Student: The target is an addiction module antidote protein of the HigA family, from an unclassified Duganella.

Target sequence: MPRHPGEILREEFLAPLGMKPYALSKALHVAPSHINGILTEKRAITADTALRLARCFGGDPQSWLNLQQAYDLKMAAKAA

Starting nanobody, numbered sequentially along the chain: QVQLQESGGGLVQPGGSLRLSCAASGDTSRFMAMGWYRQAPGHQRELVAVKPNNIEPNYTESVKGRFTISRDNARKMVYLQMNSLKPEDTAVYYCNARIWVFGGGTGRVYDYWGQGTQVTVSS

Here is the predicted structure of the unmutated complex.
């Protein structure tokens, strides 16, 4: 089952780096509520957020969108 | 393939300083972060300092104000300047590089580790 991108961001990025959600919101120049929505898996990763994440962590912003798309597809298939 | 090589460890008196260096080789273009961890006998490996690509460094509380991590991306180096060393800093220090590999709905984090360098602070 694909993981929500917010779980991946929380468990694979923030936790290992010792980074708190507020510090991430400052680094991305977005509101803390925006980050909290993603980290609690209530909010999807958008193209704008993917670009900001890639700027901060490196890598290809498309990767974040691919994770979101995989999650969305799996959830849609479950609902069918 | 990534390889990491530490240097700069050694024996030092309390209050002294050391500078650890880590040279990275191979494909470093995908690094998310580089950092330093340490492991003392009978303890689990713990984070000391980490420098994400474009974000301020993060340090474990016990080293704040004494240790400084820096990166030289052009030379593929990461450094740890350790000042005001204490006996409790004695450990094997490991360089780490972290890469996120995306695939399907399940990306994975890969950690690359050096072989470690011994730091001994004798009282």
């Amino acid at each position: 089952m694909p993981r929500h991108p917010g779980e991946i961001l929380r468990e694979e990025f923030l936790a290992p780096l010792g980074m708190k959600p507020y510090a991430l919101s400052k680094a991305l120049h977005v509101a803390p509520s925006h980050i909290n929505g993603i980290l609690t898996e209530k909010r999807a990763i958008t193209a704008d957020t993917a670009l900001r994440l890639a700027r901060c962590f490196g890598g290809d912003p498309q990767s974040w969108l691919n994770l979101q798309q995989a999650y969305d597809l799996k959830m849609a298939a479950k609902a069918a | 393939q990534v390889q990491l090589q530490e240097s700069g460890g050694g024996l030092v008196q309390p209050g002294g300083s050391l500078r650890l260096s880590c040279a990275a080789s191979g494909d470093t273009s995908r690094f998310m972060a580089m950092g330093w961890y340490r492991q003392a006998p009978g303890h689990q490996r713990e984070l000391v300092a980490v420098k994400p690509n474009n974000i301020e460094p993060n340090y474990t509380e016990s080293v704040k104000g004494r240790f400084t991590i820096s990166r030289d991306n052009a030379r593929k180096m990461v450094y740890l300047q350790m000042n005001s060393l204490k006996p409790e800093d004695t450990a094997v220090y490991y360089c780490n590089a972290r890469i996120w590999v995306f695939g399907g709905g399940t990306g994975r984090v890969y950690d690359y580790w050096g072989q470690g360098t011994q730091v001994t602070v004798s009282s």

Tutor: All structures and outcomes here are a model's predictions rather than measurements, so real binding may differ.

Student: What does p.Met32Ile/p.Val109Thr do?

Tutor: Predicted affinity is much higher, and this variant becomes the incumbent. In the binder's CDR1, Met32 touches the target's Phe13, while the branched Ile32 reaches both Phe13 and Phe57. In CDR3, Val109 only rests against target Glu12. Threonine has a similar shape but carries a hydroxyl, and Thr109 hydrogen-bonds with Glu12's side chain and backbone while also touching Phe13. Either mutation could account for the gain.

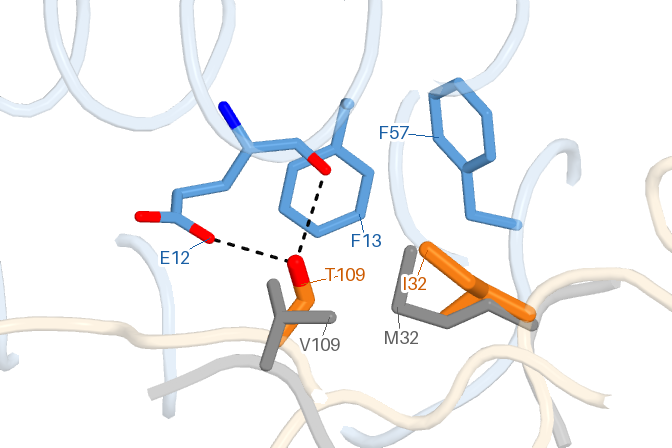
The p.Met32Ile/p.Val109Thr sites beside Glu12, Phe13 and Phe57, with old side chains gray, new ones orange and target residues blue. Throughout, dashed lines are the polar contacts of just the one model drawn; only those that persist from model to model count as bonds in the text.

Student: How about p.Ile32Tyr/p.Ile55Phe?

Tutor: This is predicted to impair binding severely. Binder Tyr32 gains a hydrogen bond to the target's Glu12 backbone and trades Phe57 for Leu17, while binder Thr109 loses its backbone bond to Glu12. In CDR2, Phe55 meets the same target residues as isoleucine: Met19, Ala27, Cys56 and Phe57. The rings may be too bulky to settle without displacing their neighbors.

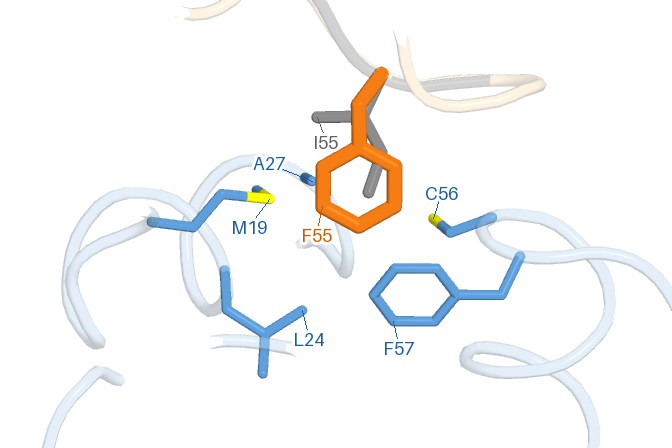
The p.Ile55Phe site with target Met19, Ala27, Cys56 and Phe57.

Student: And p.Gly105Asn/p.Thr109Pro, both in CDR3?

Tutor: The predicted effect is strongly negative. Binder Asn105 reaches target Ala70, whereas glycine only grazes Pro2, Arg3 and Leu67. Proline has neither a hydroxyl nor a backbone NH, and binder Pro109 keeps none of threonine's hydrogen bonds to target Glu12. The binder's Trp100 also shifts away from target Ser63, Trp64 and Leu67, suggesting that the loop rearranges.

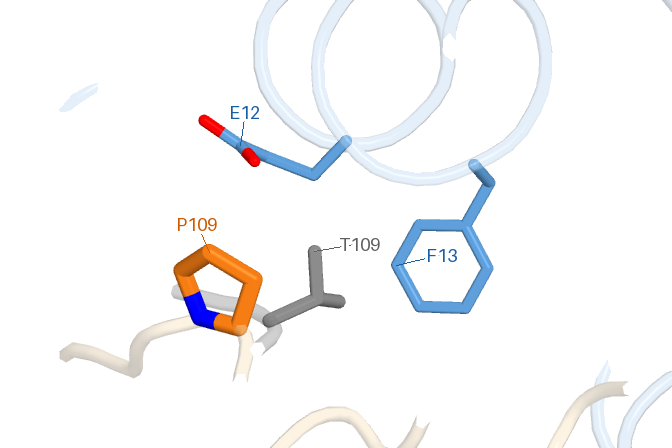
The p.Thr109Pro site next to target Glu12 and Phe13.

Student: What happens with p.Ile32Thr/p.Phe102Ile?

Tutor: Predicted affinity decreases sharply. The smaller, more polar Thr32 of the binder keeps target Phe13 but loses Phe57, so it probably covers that aromatic patch less well. In CDR3, replacing Phe102 with isoleucine preserves contact with target Leu67 and exchanges Asn66 for Ser63. New binder contacts with target Arg3 and Arg55 do not compensate.

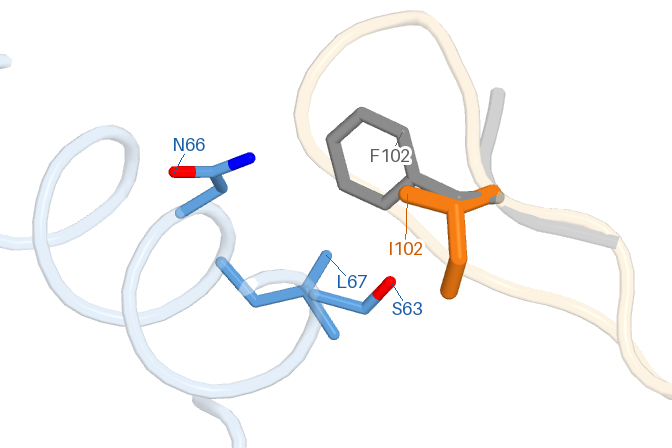
Target Ser63, Asn66 and Leu67 around p.Phe102Ile.

Student: What about p.Pro52Tyr/p.Ile55Met in CDR2?

Tutor: That pair is computed to be highly unfavorable. Binder Tyr52 keeps proline's contacts with target Leu17 and Met19, adds Phe57 and hydrogen-bonds to the Leu17 backbone. Binder Met55 has the same partners as isoleucine. The contacts don't explain the loss, though proline's rigidity may matter to the loop's shape.

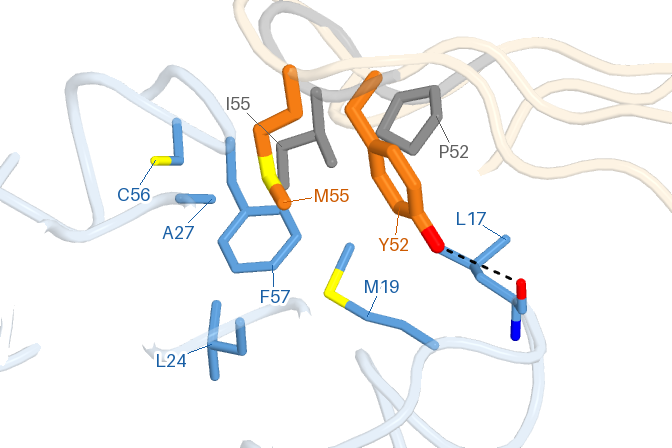
The p.Pro52Tyr/p.Ile55Met sites among target Leu17, Met19, Ala27, Cys56 and Phe57.

Student: How does p.Ile55Ala/p.Asn58Ile fare?

Tutor: Predicted affinity increases, making this the incumbent. Binder Ala55 gives up most of isoleucine's packing and merely brushes target Met19, Ala27 and Cys56. Binder Asn58 hydrogen-bonds to the backbone of target Leu17 and Gly18, whereas Ile58 lies against both and against Met19. The binder's framework Tyr37 also gains a bond to the target's Pro16 backbone. Hydrophobic bulk may be better placed at 58 than at 55, though the mutations are not separated.

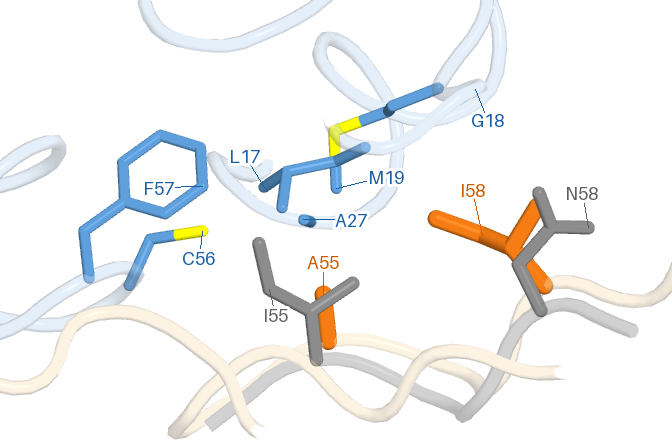
The p.Ile55Ala/p.Asn58Ile sites with target Leu17, Gly18, Met19, Ala27 and Cys56.

Student: What if the starting residues return, with p.Ile32Met/p.Thr109Val?

Tutor: Predicted affinity is far lower. Binder Met32 reaches both target Phe13 and Phe57 here, as isoleucine does, although neighboring Ala33 loses target Leu17. Binder Val109 still touches target Glu12, but without its hydrogen bonds or the Phe13 contact. Those bonds are the clearest difference and a plausible cause.

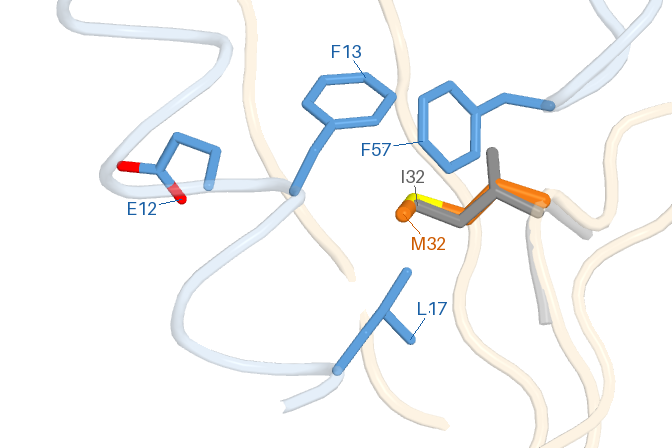
The p.Ile32Met site near target Phe13, Leu17 and Phe57.

Student: What is the result of p.Ile58Leu/p.Phe102Tyr?

Tutor: The predicted effect is roughly neutral, so the incumbent stays. Binder Leu58 keeps target Met19 but lets go of Leu17 and Gly18. Binder Tyr102 lies against target Ser63, Asn66 and Leu67 just as phenylalanine does, with no hydrogen bond from its hydroxyl. Both conservative mutations seem tolerated, unless their effects cancel.

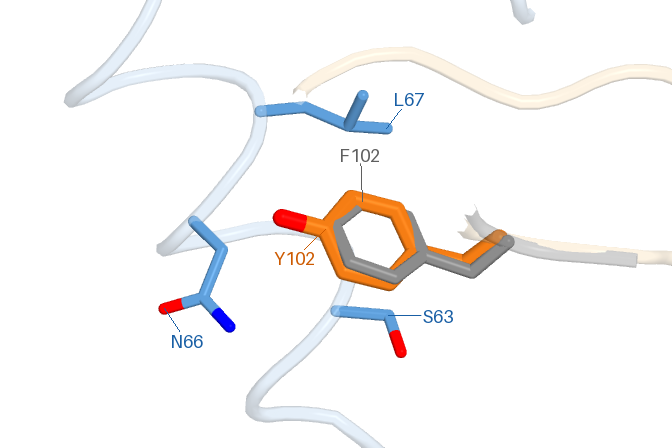
The p.Phe102Tyr site facing target Ser63, Asn66 and Leu67.

Student: And p.Ala33Gly/p.Ile58Leu?

Tutor: This one is predicted to impair binding greatly. The binder's Ala33 in CDR1 touches target Leu17, while glycine makes no lasting contact. Binder Leu58 again holds only target Met19, so both positions release Leu17. Since Leu58 appears in the neutral variant too, suspicion falls on glycine, which removes a methyl group and loosens the backbone.

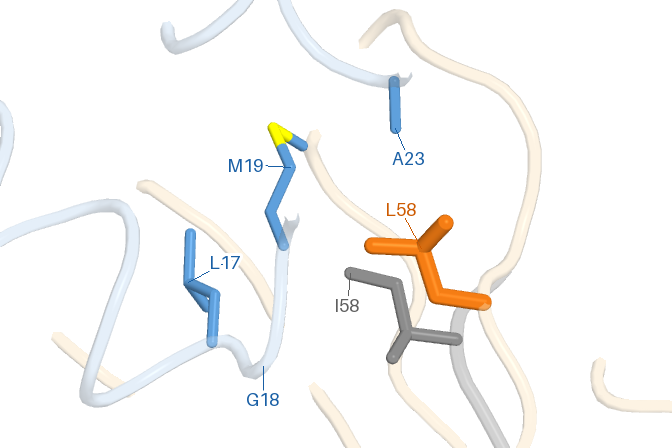
Target Leu17, Gly18 and Met19 beside p.Ile58Leu.

Student: What comes of p.Ile32Val/p.Asn54Thr?

Tutor: The predicted effect is negative, and large. Binder Val32 still meets target Phe13 and Phe57, with one carbon fewer. In CDR2, Thr54 preserves asparagine's hydrogen bonds to the backbone of target Arg55 and Cys56, but leans on Arg55 instead of Cys56. Binder Asn53 swaps its bond to the target's Phe57 backbone for one to Cys56. These modest shifts don't readily explain so big a drop.

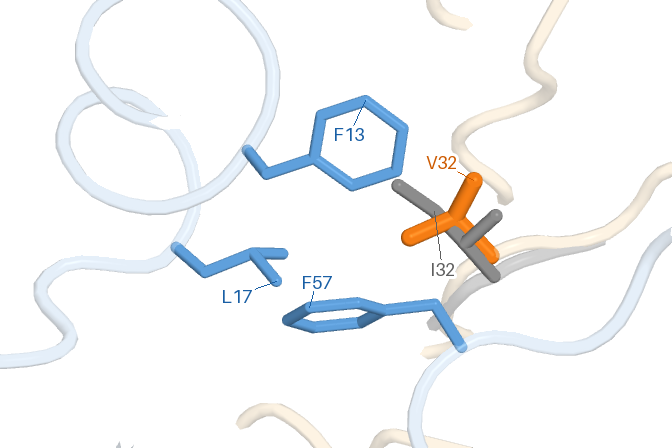
The p.Ile32Val site with target Phe13, Leu17 and Phe57.

Student: How about p.Asn54Leu/p.Thr109Lys?

Tutor: It is computed to be very unfavorable. The model cannot place this binder reliably, so its new contacts are unknown. In the incumbent, Asn54 bonds to the target's Arg55 and Cys56 backbone, and Thr109 to target Glu12. Leucine's side chain cannot hydrogen-bond, and lysine, despite a charge that complements glutamate, may be too long to replace threonine.

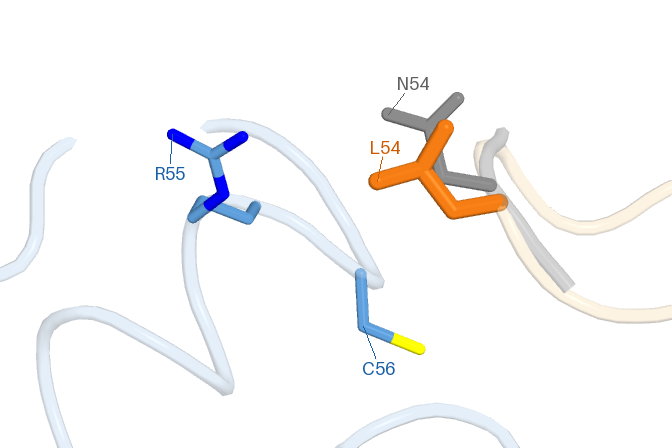
The p.Asn54Leu site alongside target Arg55 and Cys56.

Student: What does p.Pro52Tyr/p.Phe102Tyr give?

Tutor: Predicted affinity decreases steeply. Binder Tyr52 extends beyond proline's contact with target Met19 to Leu17, Phe57 and the Phe13 backbone, while Tyr102 keeps its partners. However, binder Tyr37 loses its bond to target Pro16, and binder Ile58 loses target Leu17. Tyr102 is part of the neutral variant and Tyr52 has now appeared in two poor ones, so I infer that a large ring fits badly at 52.

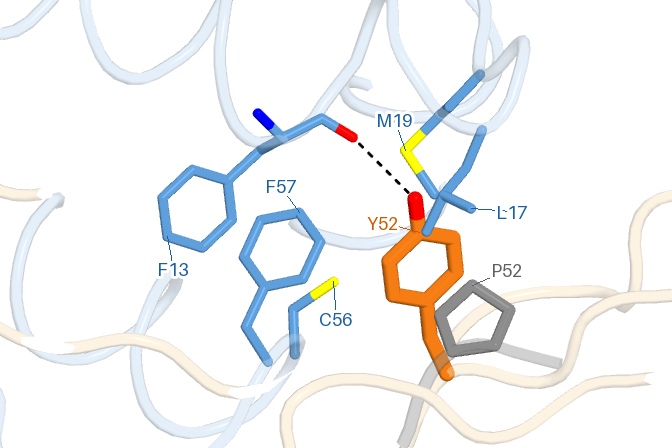
The p.Pro52Tyr site amid target Phe13, Leu17, Met19 and Phe57.

Student: What about p.Ile32Lys/p.Arg98Ala?

Tutor: Predicted affinity is much lower. Binder Lys32 bonds to the target's Glu12 backbone and still touches Phe13 and Phe57, but brings a charge to a hydrophobic patch. In CDR3, Arg98 lies along target Pro16 and Leu17, which alanine cannot reach. Binder Ala33 and Tyr37 also lose hold of that stretch. The charge and the lost coverage could both be costly.

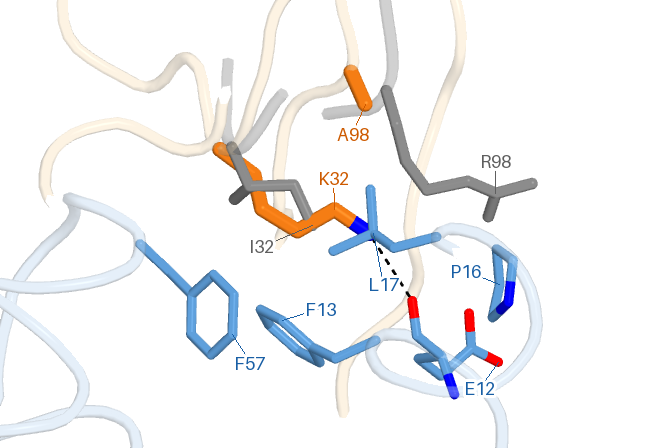
The p.Ile32Lys/p.Arg98Ala sites with target Glu12, Phe13, Pro16, Leu17 and Phe57.

Student: And p.Asn54Tyr/p.Arg98His?

Tutor: The predicted effect is negative. Binder Tyr54 spreads over the target from Arg55 to Gly58 and keeps the backbone bond with Cys56, but loses asparagine's bond to Arg55. Binder His98 retains target Pro16 and Leu17 and adds a bond to the Glu12 backbone, while binder Phe102 slips off target Leu67. The extra surface contact apparently does not make up for those losses.

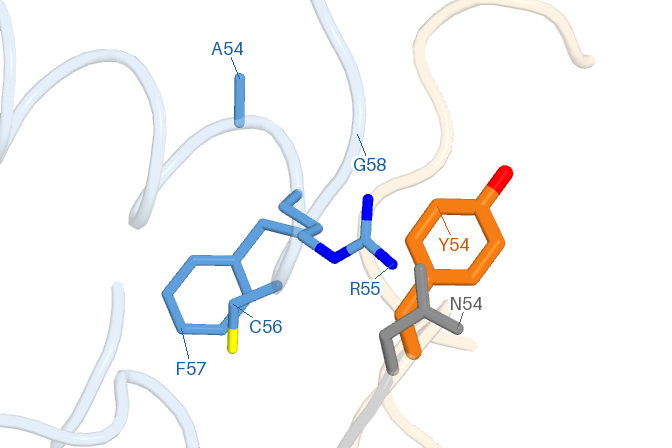
Target Arg55, Cys56, Phe57 and Gly58 around p.Asn54Tyr.

Student: How does p.Trp100Phe/p.Phe102Val turn out?

Tutor: It is predicted to improve binding and becomes the incumbent. Both CDR3 side chains shrink while staying hydrophobic. Like tryptophan, binder Phe100 touches target Phe13 and Trp64, but it meets Ile8 in place of Ser63. Binder Val102 keeps target Ser63 and Leu67 and drops Asn66. The binder's Gly107 backbone now bonds to target Arg3, and its Pro52 reaches target Phe57. Together, the smaller residues may let the loop sit more snugly.

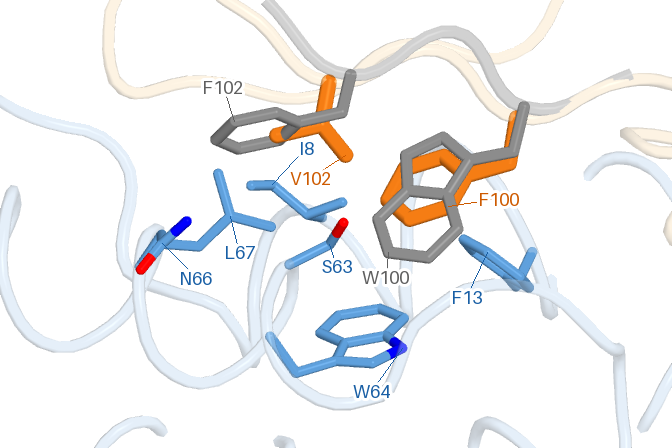
The p.Trp100Phe/p.Phe102Val sites with target Ile8, Phe13, Ser63, Trp64, Asn66 and Leu67.

Student: What follows from p.Ile32Met/p.Arg98Gln?

Tutor: This is computed to be strongly unfavorable. Binder Met32 keeps target Phe13 and Phe57, but Gln98 only skims Pro16 and Leu17, whereas arginine rests firmly on Pro16. Binder Ala33 and Leu47 lose target Leu17, and binder Pro52 loses target Met19. Weaker coverage of this hydrophobic stretch may outweigh the new CDR3 contacts with target Arg3 and Leu67.

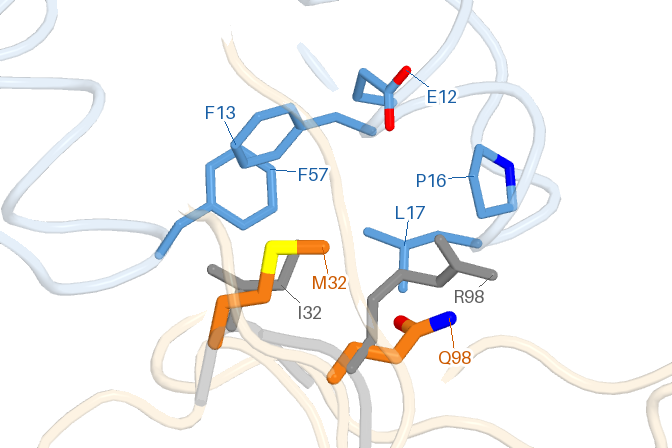
The p.Ile32Met/p.Arg98Gln sites near target Phe13, Pro16, Leu17 and Phe57.

Student: What does p.Gly107Met/p.Arg108His do in CDR3?

Tutor: Predicted affinity decreases. Binder His108 removes a positive charge close to target Arg3 and hydrogen-bonds to Glu12, which looks attractive. Binder Met107, however, gives up glycine's backbone bond to Arg3 and settles against target Phe13, Ser63, Trp64 and Leu67. It may compete for space with binder Phe100, which now touches target Gly58 and Gly59. Binder Leu47 and Val50 also lose target Leu17.

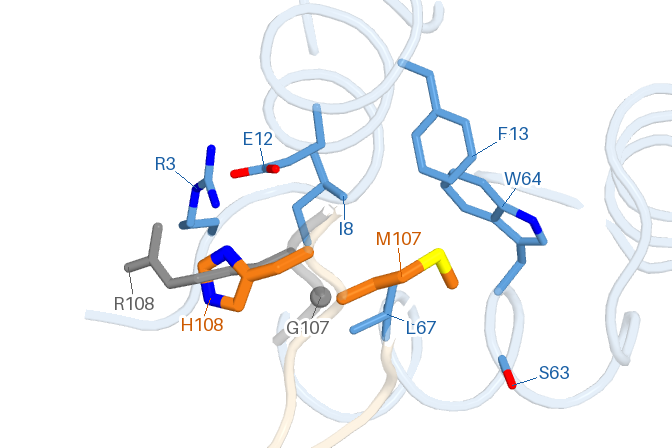
The p.Gly107Met/p.Arg108His sites with target Arg3, Glu12, Phe13, Ser63, Trp64 and Leu67.

Student: Which design is best overall?

Tutor: The incumbent carrying p.Met32Ile/p.Ile55Ala/p.Asn58Ile/p.Trp100Phe/p.Phe102Val/p.Val109Thr. Its predicted affinity is much higher than the starting nanobody's, and the model is confident about its interface.

Final sequence: QVQLQESGGGLVQPGGSLRLSCAASGDTSRFIAMGWYRQAPGHQRELVAVKPNNAEPIYTESVKGRFTISRDNARKMVYLQMNSLKPEDTAVYYCNARIFVVGGGTGRTYDYWGQGTQVTVSS

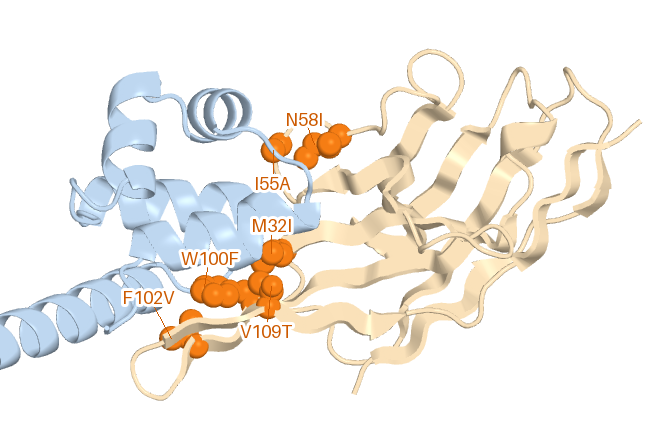
The whole final complex, with the target pale blue, the binder pale orange and side chains that differ from the start as orange spheres.

Student: So what does this target want from a binder?

Tutor: The predictions favor closely fitted hydrophobic side chains with polar anchors around them, though paired mutations leave individual contributions uncertain. Binder Ile32 covers target Phe13 and Phe57, and every variant replacing it does much worse. Binder Ala33, Leu47, Val50 and Ile58 surround target Leu17, with Pro52 against Met19 and Phe57, and the long Arg98 along Pro16. A small alanine suffices at binder position 55. In CDR3, a phenylalanine at 100 suits target Ile8, Phe13 and Trp64, paired with a compact valine at 102 against Ser63 and Leu67.

For anchors, the predictions favor binder Thr109 at target Glu12, binder Asn53 and Asn54 along the target backbone from Arg55 to Phe57, binder Tyr37 at target Pro16, and binder Gly107 at target Arg3. They disfavor variants with large rings at binder positions 32, 52, 54 or 55, a charge at 32, glycine at 33, a shorter side chain at 98, bulk at 107, or no hydroxyl at 109. Added contacts are often not enough when existing anchors or the packing around target Leu17 are lost.